# Minibinder mutations against a bacterial acyl-CoA thioesterase

A glutamine, able both to donate and to accept hydrogen bonds, sits on the strand that runs through the binding site of this bacterial acyl-CoA thioesterase. Every structure and binding outcome described here came from computation, and none from experiment.

Target sequence: MEKKSAEIIVSHRQVFPNDANPTGNMFGGRIMEIMDVTAGITAGRYASNAHHCVTASVETVQFNLPVHIGDTLKFVSQVVYTGHSSMVIRVIVQRFNRNTQLDETCTNAHLIFVAIDADEKPMPVPELDITSPEAKRAWEIGLKVREKSLKIKSMNESS

Starting minibinder, 77 residues: DEARFDALFEEFWRRFRESDGPDFPQFGRFLNRIFEILEAALRSGGLSSAEFQRLQERVARLARAFNRDLAARRARQ

Folding the sequences together gives this model.
Amino acid sequence: MEKKSAEIIVSHRQVFPNDANPTGNMFGGRIMEIMDVTAGITAGRYASNAHHCVTASVETVQFNLPVHIGDTLKFVSQVVYTGHSSMVIRVIVQRFNRNTQLDETCTNAHLIFVAIDADEKPMPVPELDITSPEAKRAWEIGLKVREKSLKIKSMNESS
Amino acid sequence: DEARFDALFEEFWRRFRESDGPDFPQFGRFLNRIFEILEAALRSGGLSSAEFQRLQERVARLARAFNRDLAARRARQ
């Protein structure tokens, strides 16, 4: 079977007062919710033969710049690593700086999704095509994210 | 489809140009509704990836223009 290329999914949101606290800063939880939505679309399109995909974990969320009411956010989502049934999806969140006319990265994370069949059992996903140096670096990071996640899960299940 | 999204987009843009202030919160909520509709259409296969990216970029440009107008109105107050 041929390997599958990772599609980049880009979505946007306008930040409104109900997304923010009284000082005008967007709730981190709201950003994470939208990251999960965008990553879910990415996972479903990658594992297109799955019954559906479920979020297994949210890893290493870094909120590096504030987000304010009136910002337009850009969510850039891509599968960077695949296991047997799992996908590690990198999500980069950017805000548009009106003064520079450039996007600035404000938040990033990796989310882990698992493809499941109609019986709610994990099922295989296509093998990721990793051809560029950038894709190889992203894959190595995704592998470490997945290994760390599994290690912690195993530690939590031990008594 | 893309043509239906174009028609809806143009109608709301027309209303925005005719509006004086009170519709800014409603127009912004409408923009996010459009982004969500595009996402649902991509998920369901109702839009190709290329169509999705084009429409996403158009609505994002409108959102940035909306934010510029909002900032300008607040600066005059």
């Amino acid at each position: 079977m041929e390997k599958k290329s990772a599609e980049i999914i880009v979505s946007h949101r306008q930040v409104f007062p109900n997304d923010a606290n009284p000082t005008g800063n967007m709730f981190g939880g709201r950003i994470m919710e939208i990251m999960d939505v965008t990553a879910g679309i990415t996972a479903g399109r990658y594992a297109s033969n799955a019954h559906h995909c479920v979020t297994a974990s949210v890893e290493t969320v870094q909120f590096n710049l504030p987000v304010h009411i009136g910002d337009t956010l850009k969510f850039v989502s891509q599968v960077v690593y695949t296991g047997h049934s799992s996908m590690v999806i990198r999500v980069i969140v950017q805000r548009f700086n009106r003064n520079t006319q450039l996007d600035e990265t404000c938040t990033n994370a990796h989310l882990i999704f698992v493809a499941i069949d109609a019986d709610e059992k994990p099922m295989p996903v296509p093998e990721l095509d990793i051809t560029s140096p950038e894709a190889k670096r992203a894959w190595e990071i995704g592998l470490k994210v997945r290994e760390k996640s599994l290690k912690i899960k195993s530690m939590n299940e031990s008594s | 489809d893309e043509a239906r999204f174009d028609a809806l987009f143009e109608e709301f843009w027309r209303r925005f140009r005719e509006s004086d202030g009170p519709d800014f919160p409603q127009f912004g909520r409408f923009l996010n509704r459009i982004f969500e509709i595009l996402e649902a259409a991509l998920r369901s296969g109702g839009l190709s990836s290329a169509e999705f990216q084009r429409l996403q970029e158009r609505v994002a440009r409108l959102a940035r223009a909306f934010n510029r107008d909002l900032a300008a109105r607040r600066a005059r107050q």

That glutamine is target Q14. In the starting model, binder helices 2 and 3 lay along its strand, with helix 2 also reaching target F16, I41 and R45, and helix 3 reaching G70, T72 and F96. At each step a script mutated the best design so far, called the parent.

## Step 1

The mutations were F to L at position 35, F to A at 52, Q to R at 53 and N to F at 67. In helix 2, F35 had packed against target H12 and R13. In helix 3, F52 and Q53 lay by target V10, and N67 hydrogen-bonded to target Q14, T72 and the G70 backbone.

Predicted binding was far weaker, with no reliable pose. Lost aromatic packing and lost hydrogen bonds may both have contributed.

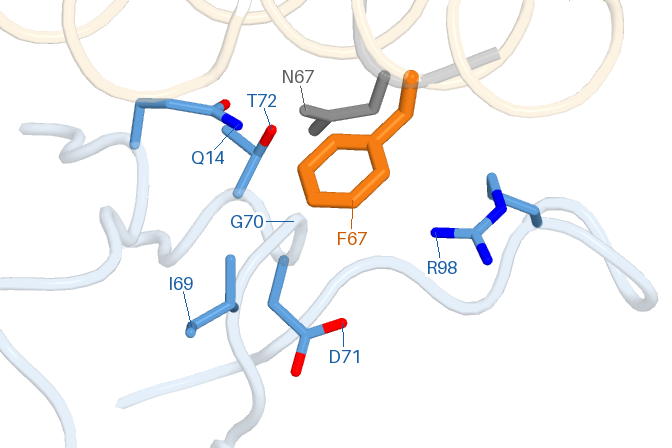
N to F at position 67, overlaid on the parent's pose near target Q14, G70 and T72, with the old side chain gray, the new one orange and target residues blue. The close-ups each come from a single predicted structure, whose polar contacts are dashed; a bond that most other predictions lack is treated as absent in the text.

## Step 2

Helix 2 received G to F at position 28 and L to E at 42. G28 had grazed target Q14 and F16, while L42 rested on target I9, I41 and R45. The variant was far inferior by the score and could not be placed confidently. A ring may not fit where glycine sat, and a carboxylate probably suits the isoleucines poorly.

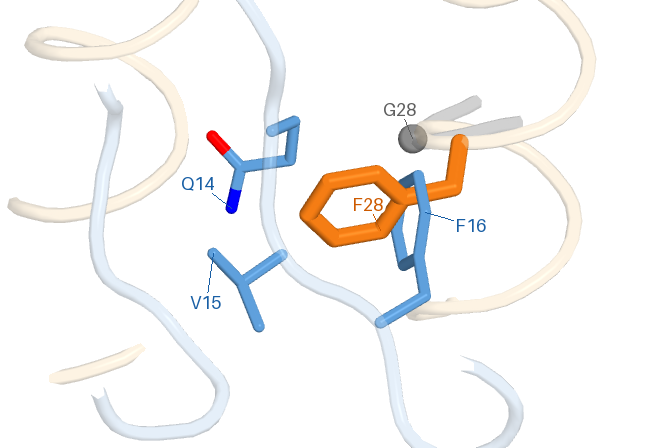
G to F at position 28, overlaid on the parent's pose beside target Q14 and F16.

## Step 3

This step combined G to L at position 28, N to M at 32, F to N at 35 and F to I at 52. N32 had packed on target R13 and Q14 and hydrogen-bonded to the Q14 backbone. F35 covered target H12 and R13, while G28 and F52 made only light contact.

The set was predicted to weaken binding greatly, and its pose was uncertain. Methionine lacks the bonding amide and asparagine the broad ring, so either could have been costly.

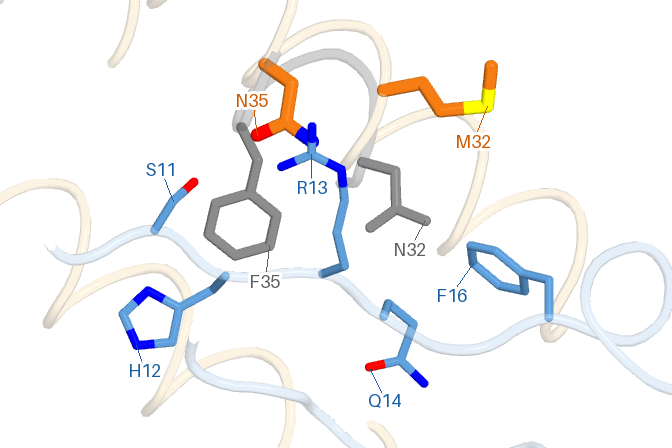
N to M at position 32 and F to N at 35, overlaid near target H12, R13 and Q14.

## Step 4

N to H at position 32 altered the partner of the target Q14 backbone, and Q to L at 53 altered a contact with target V10. Predicted binding was much weaker, and no dependable complex emerged. Histidine can hydrogen-bond, but its ring perhaps missed the geometry of asparagine.

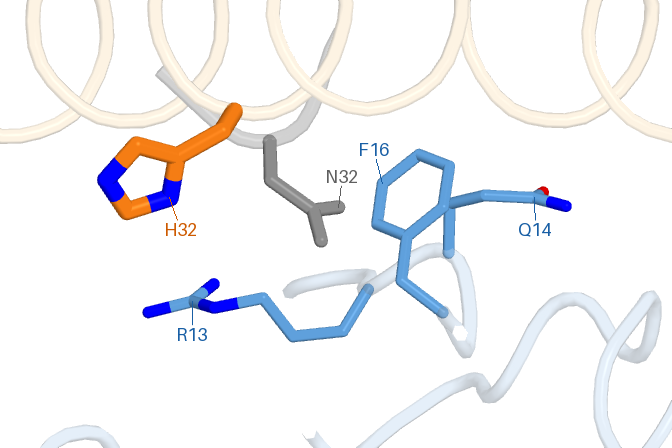
N to H at position 32, overlaid near target R13 and Q14.

## Step 5

Next came N to D at position 32, facing target R13 and Q14, and L to F at 42, facing target I9, I41 and R45. By the score, the pair was far inferior, and its placement was unresolved. Aspartate keeps asparagine's shape but loses its hydrogen-bond donor, while phenylalanine may have crowded the leucine's patch.

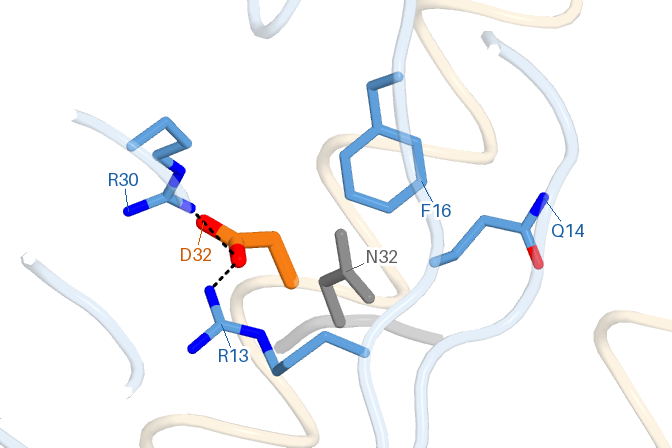
N to D at position 32, with target R13, Q14 and F16.

## Step 6

Helix 3 took Q to L at position 53 and R to H at 64, where the old residues had leaned on target V10 and F96, respectively. Predicted binding was weaker, without a trustworthy pose. Histidine may have been too short to reach F96. Step 4 shared the mutation at 53 and fell further, hinting that its change at 32 did harm.

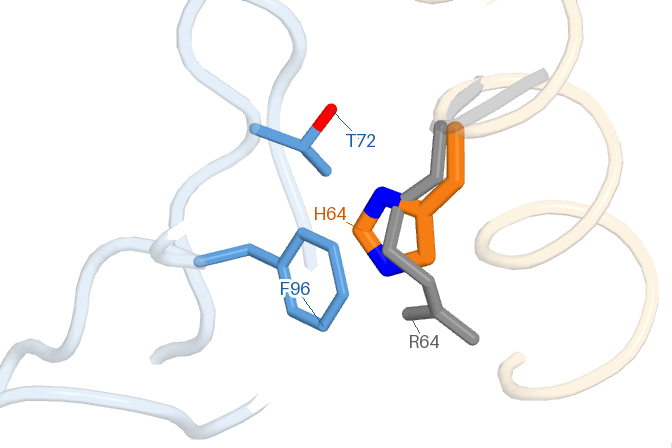
R to H at position 64, with target T72 and F96.

## Step 7

The only mutation was F to Y at position 24, a helix 2 residue with no persistent target contact. It was predicted to strengthen binding, and the variant became the parent.

Y24 hydrogen-bonded to target Q14 and the backbones of V15 and G70, and packed against target F16, P17 and I69. Tyrosine differs from phenylalanine by just a hydroxyl, which probably anchored the ring among polar groups and so held it against the neighbouring nonpolar loop residues.

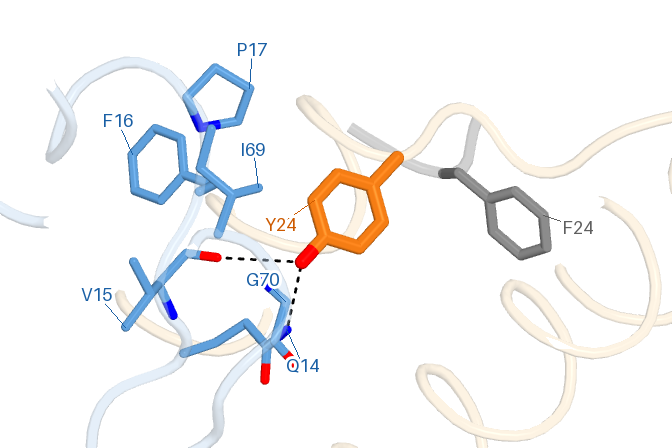
F to Y at position 24, with target Q14, V15, F16, P17, I69 and G70.

## Step 8

E to Y at position 36 and Q to W at 53 replaced residues that had brushed the target, the first at R13 and the second at I8 and V10. Predicted binding was far weaker, and the binder found no convincing placement. The rings may have been too bulky, or the negative charge near R13 may have mattered.

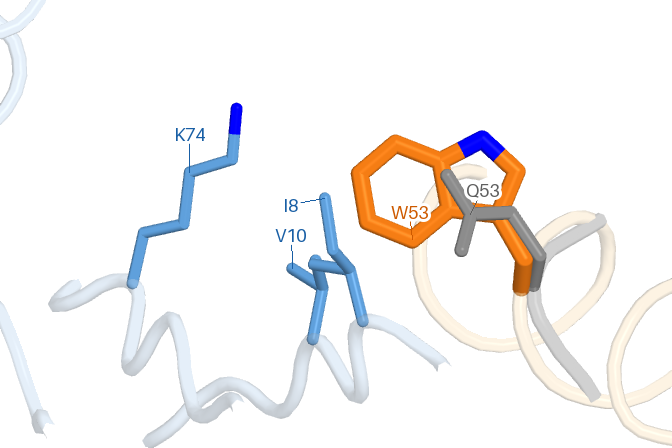
Q to W at position 53, overlaid near target I8, V10 and K74.

## Step 9

The variant carried F to V at position 35, E to D at 36, F to P at 52 and Q to V at 56. F35 had covered target H12 and R13, and Q56 had packed on target S11 and hydrogen-bonded to H12. E36 and F52 were marginal contacts.

It proved far inferior by the score, with no reliable pose. Proline and branched valine both suit helices poorly, so the binder's own fold may have suffered.

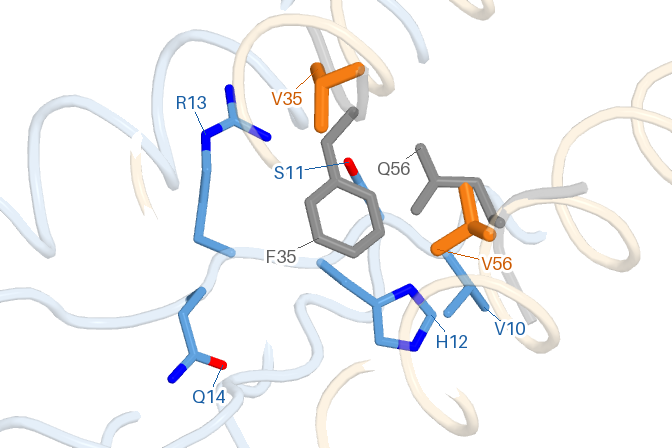
Q to V at position 56 and F to V at 35, overlaid near target S11, H12 and R13.

## Step 10

The mutations were L to I at position 31, R to Q at 43, F to L at 52 and R to Y at 68. L31 had packed on target Q14. The others had skimmed the target: R43 at V37 and I41, F52 at I9 and V10, and R68 at R98.

Predicted binding was weaker. I31 kept its contact, Q43 packed on target I41, Y68 stayed peripheral and L52 lost touch. Despite some new contacts elsewhere, the unmutated Q56 lost its hold on target S11 and H12, a possible reason for the decline.

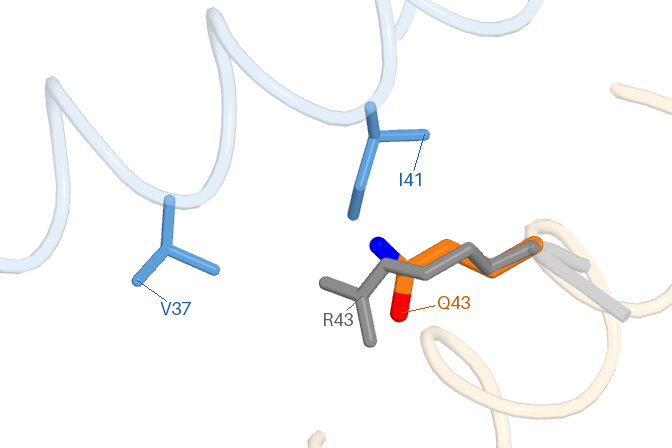
R to Q at position 43, with target V37 and I41.

## Step 11

L to E at position 31 changed a single helix 2 residue that had rested against target Q14. This was predicted to weaken binding sharply, and the pose became uncertain. The position is probably sheltered enough that a charge is costly, even beside a polar target residue.

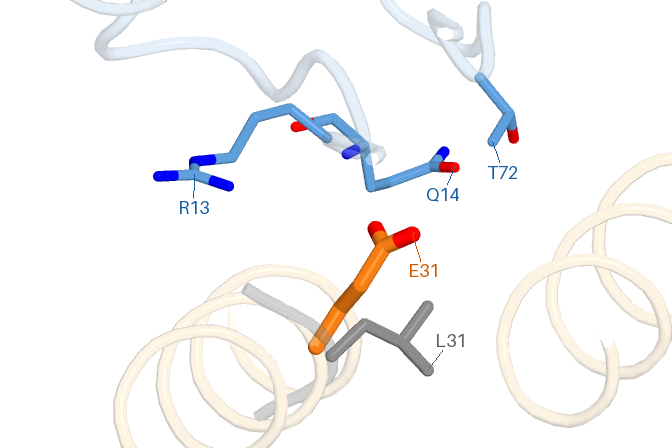
L to E at position 31, overlaid near target R13, Q14 and T72.

## Step 12

S to V at position 49 and N to Y at 67 replaced polar residues of helix 3. S49 had hydrogen-bonded to target E7, and N67 to target Q14, T72 and the G70 backbone.

Predicted binding was essentially unchanged, and the parent was kept. V49 packed on target I9, Y67 remained against target G70, and R64 gained contact with target T72. The new packing apparently offset the lost hydrogen bonds.

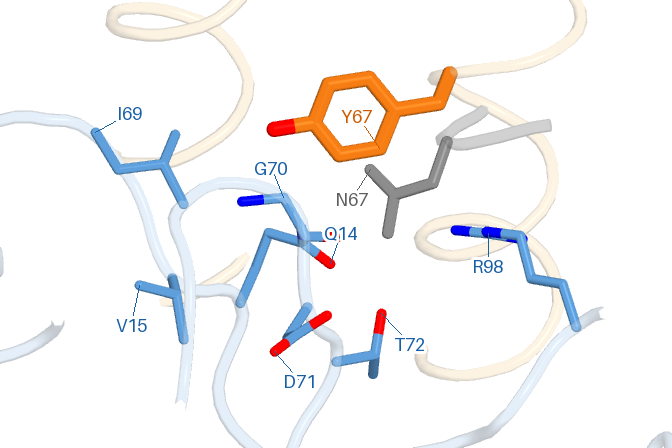
N to Y at position 67, with target Q14, G70 and T72.

## Step 13

This step made Y to F at position 24, R to L at 29, L to F at 31 and Q to L at 56. Y24 had hydrogen-bonded to target Q14, V15 and G70, and Q56 to target H12. R29 and L31 had packed on target F16 and Q14, respectively.

The result was far inferior by the score and lacked a credible pose. Removing the hydroxyl gained in step 7 likely accounted for some of the loss.

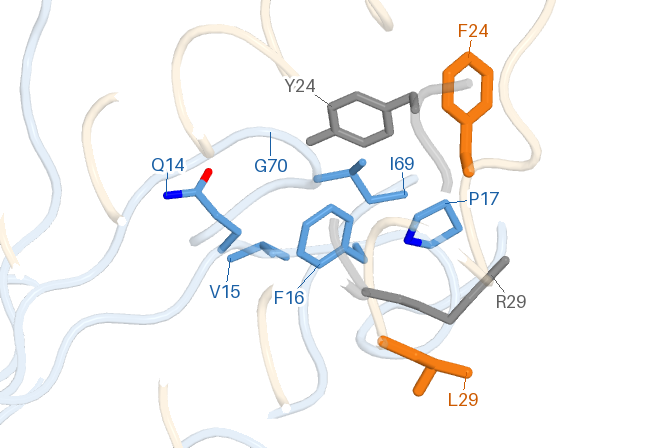
Y to F at position 24 and R to L at 29, with target Q14, F16 and P17.

## Step 14

Y to F at position 24 was paired with Q to K at 56, again changing the partners of target Q14 and H12. Predicted binding was much weaker, and the model could not settle on an arrangement. Besides the missing hydroxyl, a positive charge near target H12 and R13 may have been unfavorable.

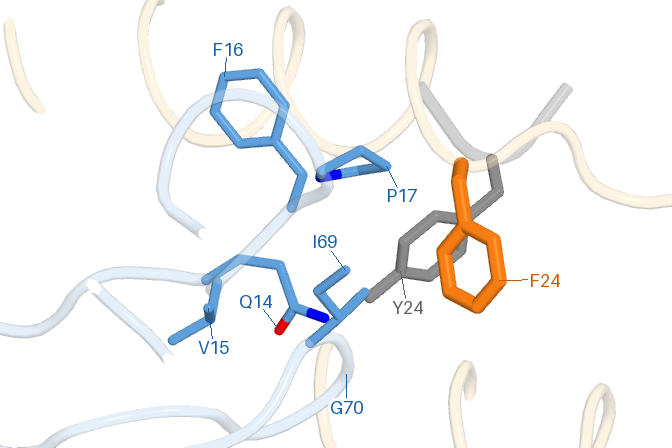
Y to F at position 24, overlaid near target Q14, V15 and G70.

## Step 15

The mutations were F to L at position 9, S to V at 49, Q to G at 56 and N to Y at 67. Binder F9, in helix 1, had no lasting target contact. S49 had bonded to target E7, Q56 to target H12, and N67 to target Q14, G70 and T72.

This design was superior by the score, and all four mutations were carried forward. V49 packed on target I9 and R45 and Y67 on target G70, while G56 scarcely reached H12 and L9 stayed off the interface. Binder F52 and Q53 now packed on target V10, with Q53 also bonding to its backbone.

Because the mutations at 49 and 67 were neutral together in step 12, the gain seemed to require L9, G56 or both. Glycine may have let helix 3 settle closer to the strand.

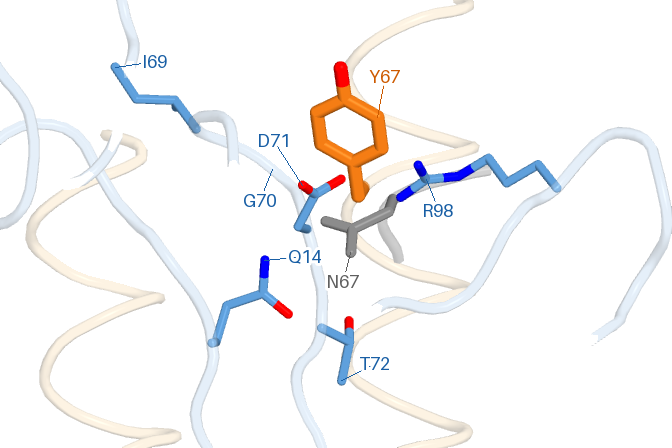
N to Y at position 67, with target Q14, I69, G70 and T72.

## Step 16

The parent received P to Y at position 25, E to F at 36, F to L at 52 and G to I at 56. P25 had packed on target P17 and F52 on target V10, while E36 and G56 lightly touched target R13 and H12, respectively.

These were predicted to weaken binding greatly, leaving no clear pose. Isoleucine may have pushed helix 3 off the strand, though any of the four could have contributed.

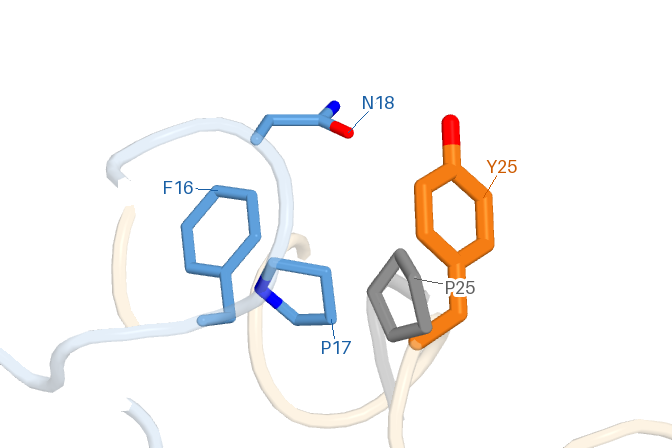
P to Y at position 25, overlaid near target F16, P17 and N18.

## Step 17

P to R at position 22, in a loop, accompanied F to M at 66, in helix 3. Neither old residue had steadily touched the target. Predicted binding was stronger, and both mutations passed into the parent.

The new residues also stayed off the target. Binder A63 gained packing on target Q14, while L31 lost it and Y24 lost target I69. A shift within the binder is possible, but these contacts did not explain the gain.

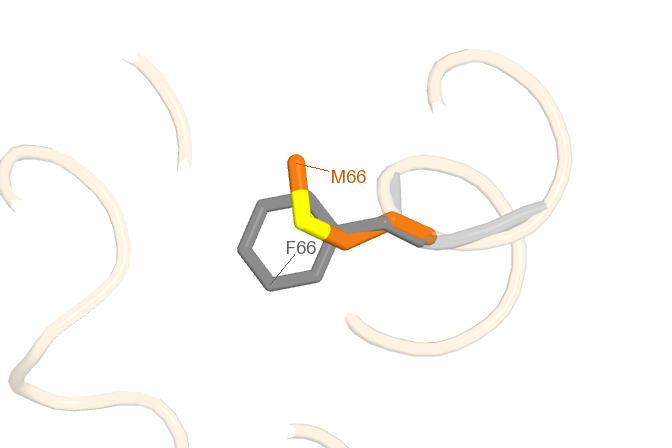
F to M at position 66, with no target residue close enough to draw.

## Step 18

E to W at position 39 replaced a helix 2 residue that had formed a salt bridge with target R13, hydrogen-bonded to S11 and packed on I41. The variant was far inferior by the score and could not be positioned reliably. Tryptophan cannot pair with arginine's charge as glutamate does, and was probably too large as well.

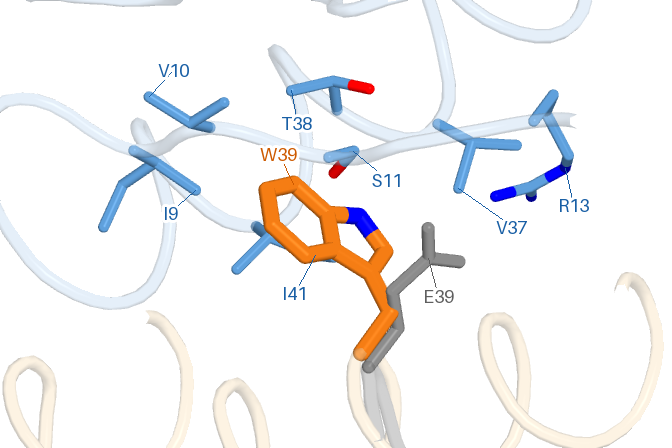
E to W at position 39, overlaid near target S11, R13 and I41.

## Step 19

This step joined N to L at position 32, E to Q at 39, E to R at 57 and R to N at 64. N32 had bonded to the target Q14 backbone, and E39 to target S11 and R13. E57 had grazed target H12 and K74, and R64 had packed on target T72 and F96.

Predicted binding was far weaker, with the pose in doubt. Losing both the backbone bond and the salt bridge was a plausible cause, though neither was isolated.

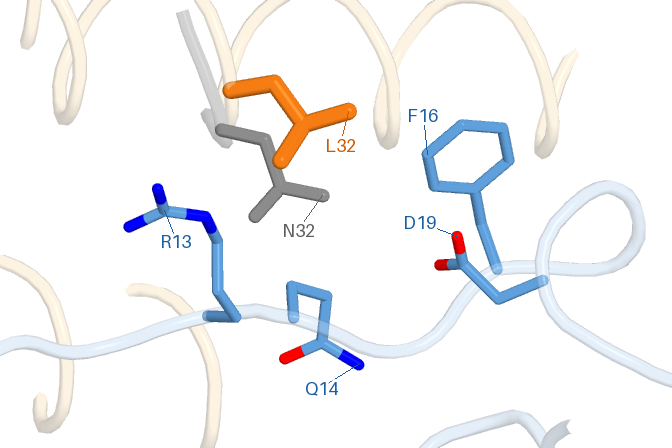
N to L at position 32, overlaid near target R13, Q14 and F16.

## The final design and what the target wants

The best design came from step 17, and its predicted binding was far stronger than at the start, with a confidently modelled interface. It carried F to L at position 9, P to R at 22, F to Y at 24, S to V at 49, Q to G at 56, F to M at 66 and N to Y at 67.

Final sequence: DEARFDALLEEFWRRFRESDGRDYPQFGRFLNRIFEILEAALRSGGLSVAEFQRLGERVARLARAMYRDLAARRARQ

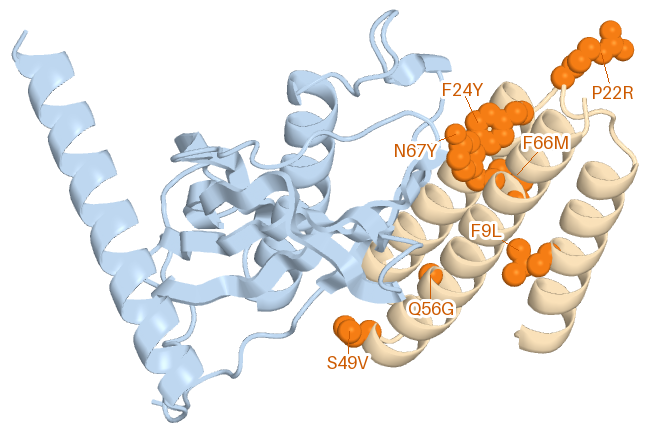
The final complex, with the target pale blue, the binder pale orange and side chains that differ from the start as orange spheres.

The predictions favor a binder that meets the target's strand with well-placed polar groups and packs on either side of them. On helix 2, that means tyrosine at 24 for target Q14 and V15, the only gain traced to a single mutation. It also means keeping asparagine at 32 for the Q14 backbone, phenylalanine at 35 over H12 and R13, glutamate at 39 for S11 and R13, and leucine at 42 against I9, I41 and R45. Support for 32, 35 and 42 came only from contacts and combined mutations.

On helix 3, the favored combination has valine at 49 against target I9, phenylalanine at 52 on V10, and glutamine at 53 bonding to the I8 and V10 backbones. Glycine at 56, arginine at 64 across target T72 and F96, and tyrosine at 67 on G70 complete it.

The predictions most clearly disfavor glutamate at binder position 31 and tryptophan at 39. Less directly, they argue against removing the hydroxyl at 24, replacing the amide at 32, shrinking the side chain at 35, or adding bulk at 28.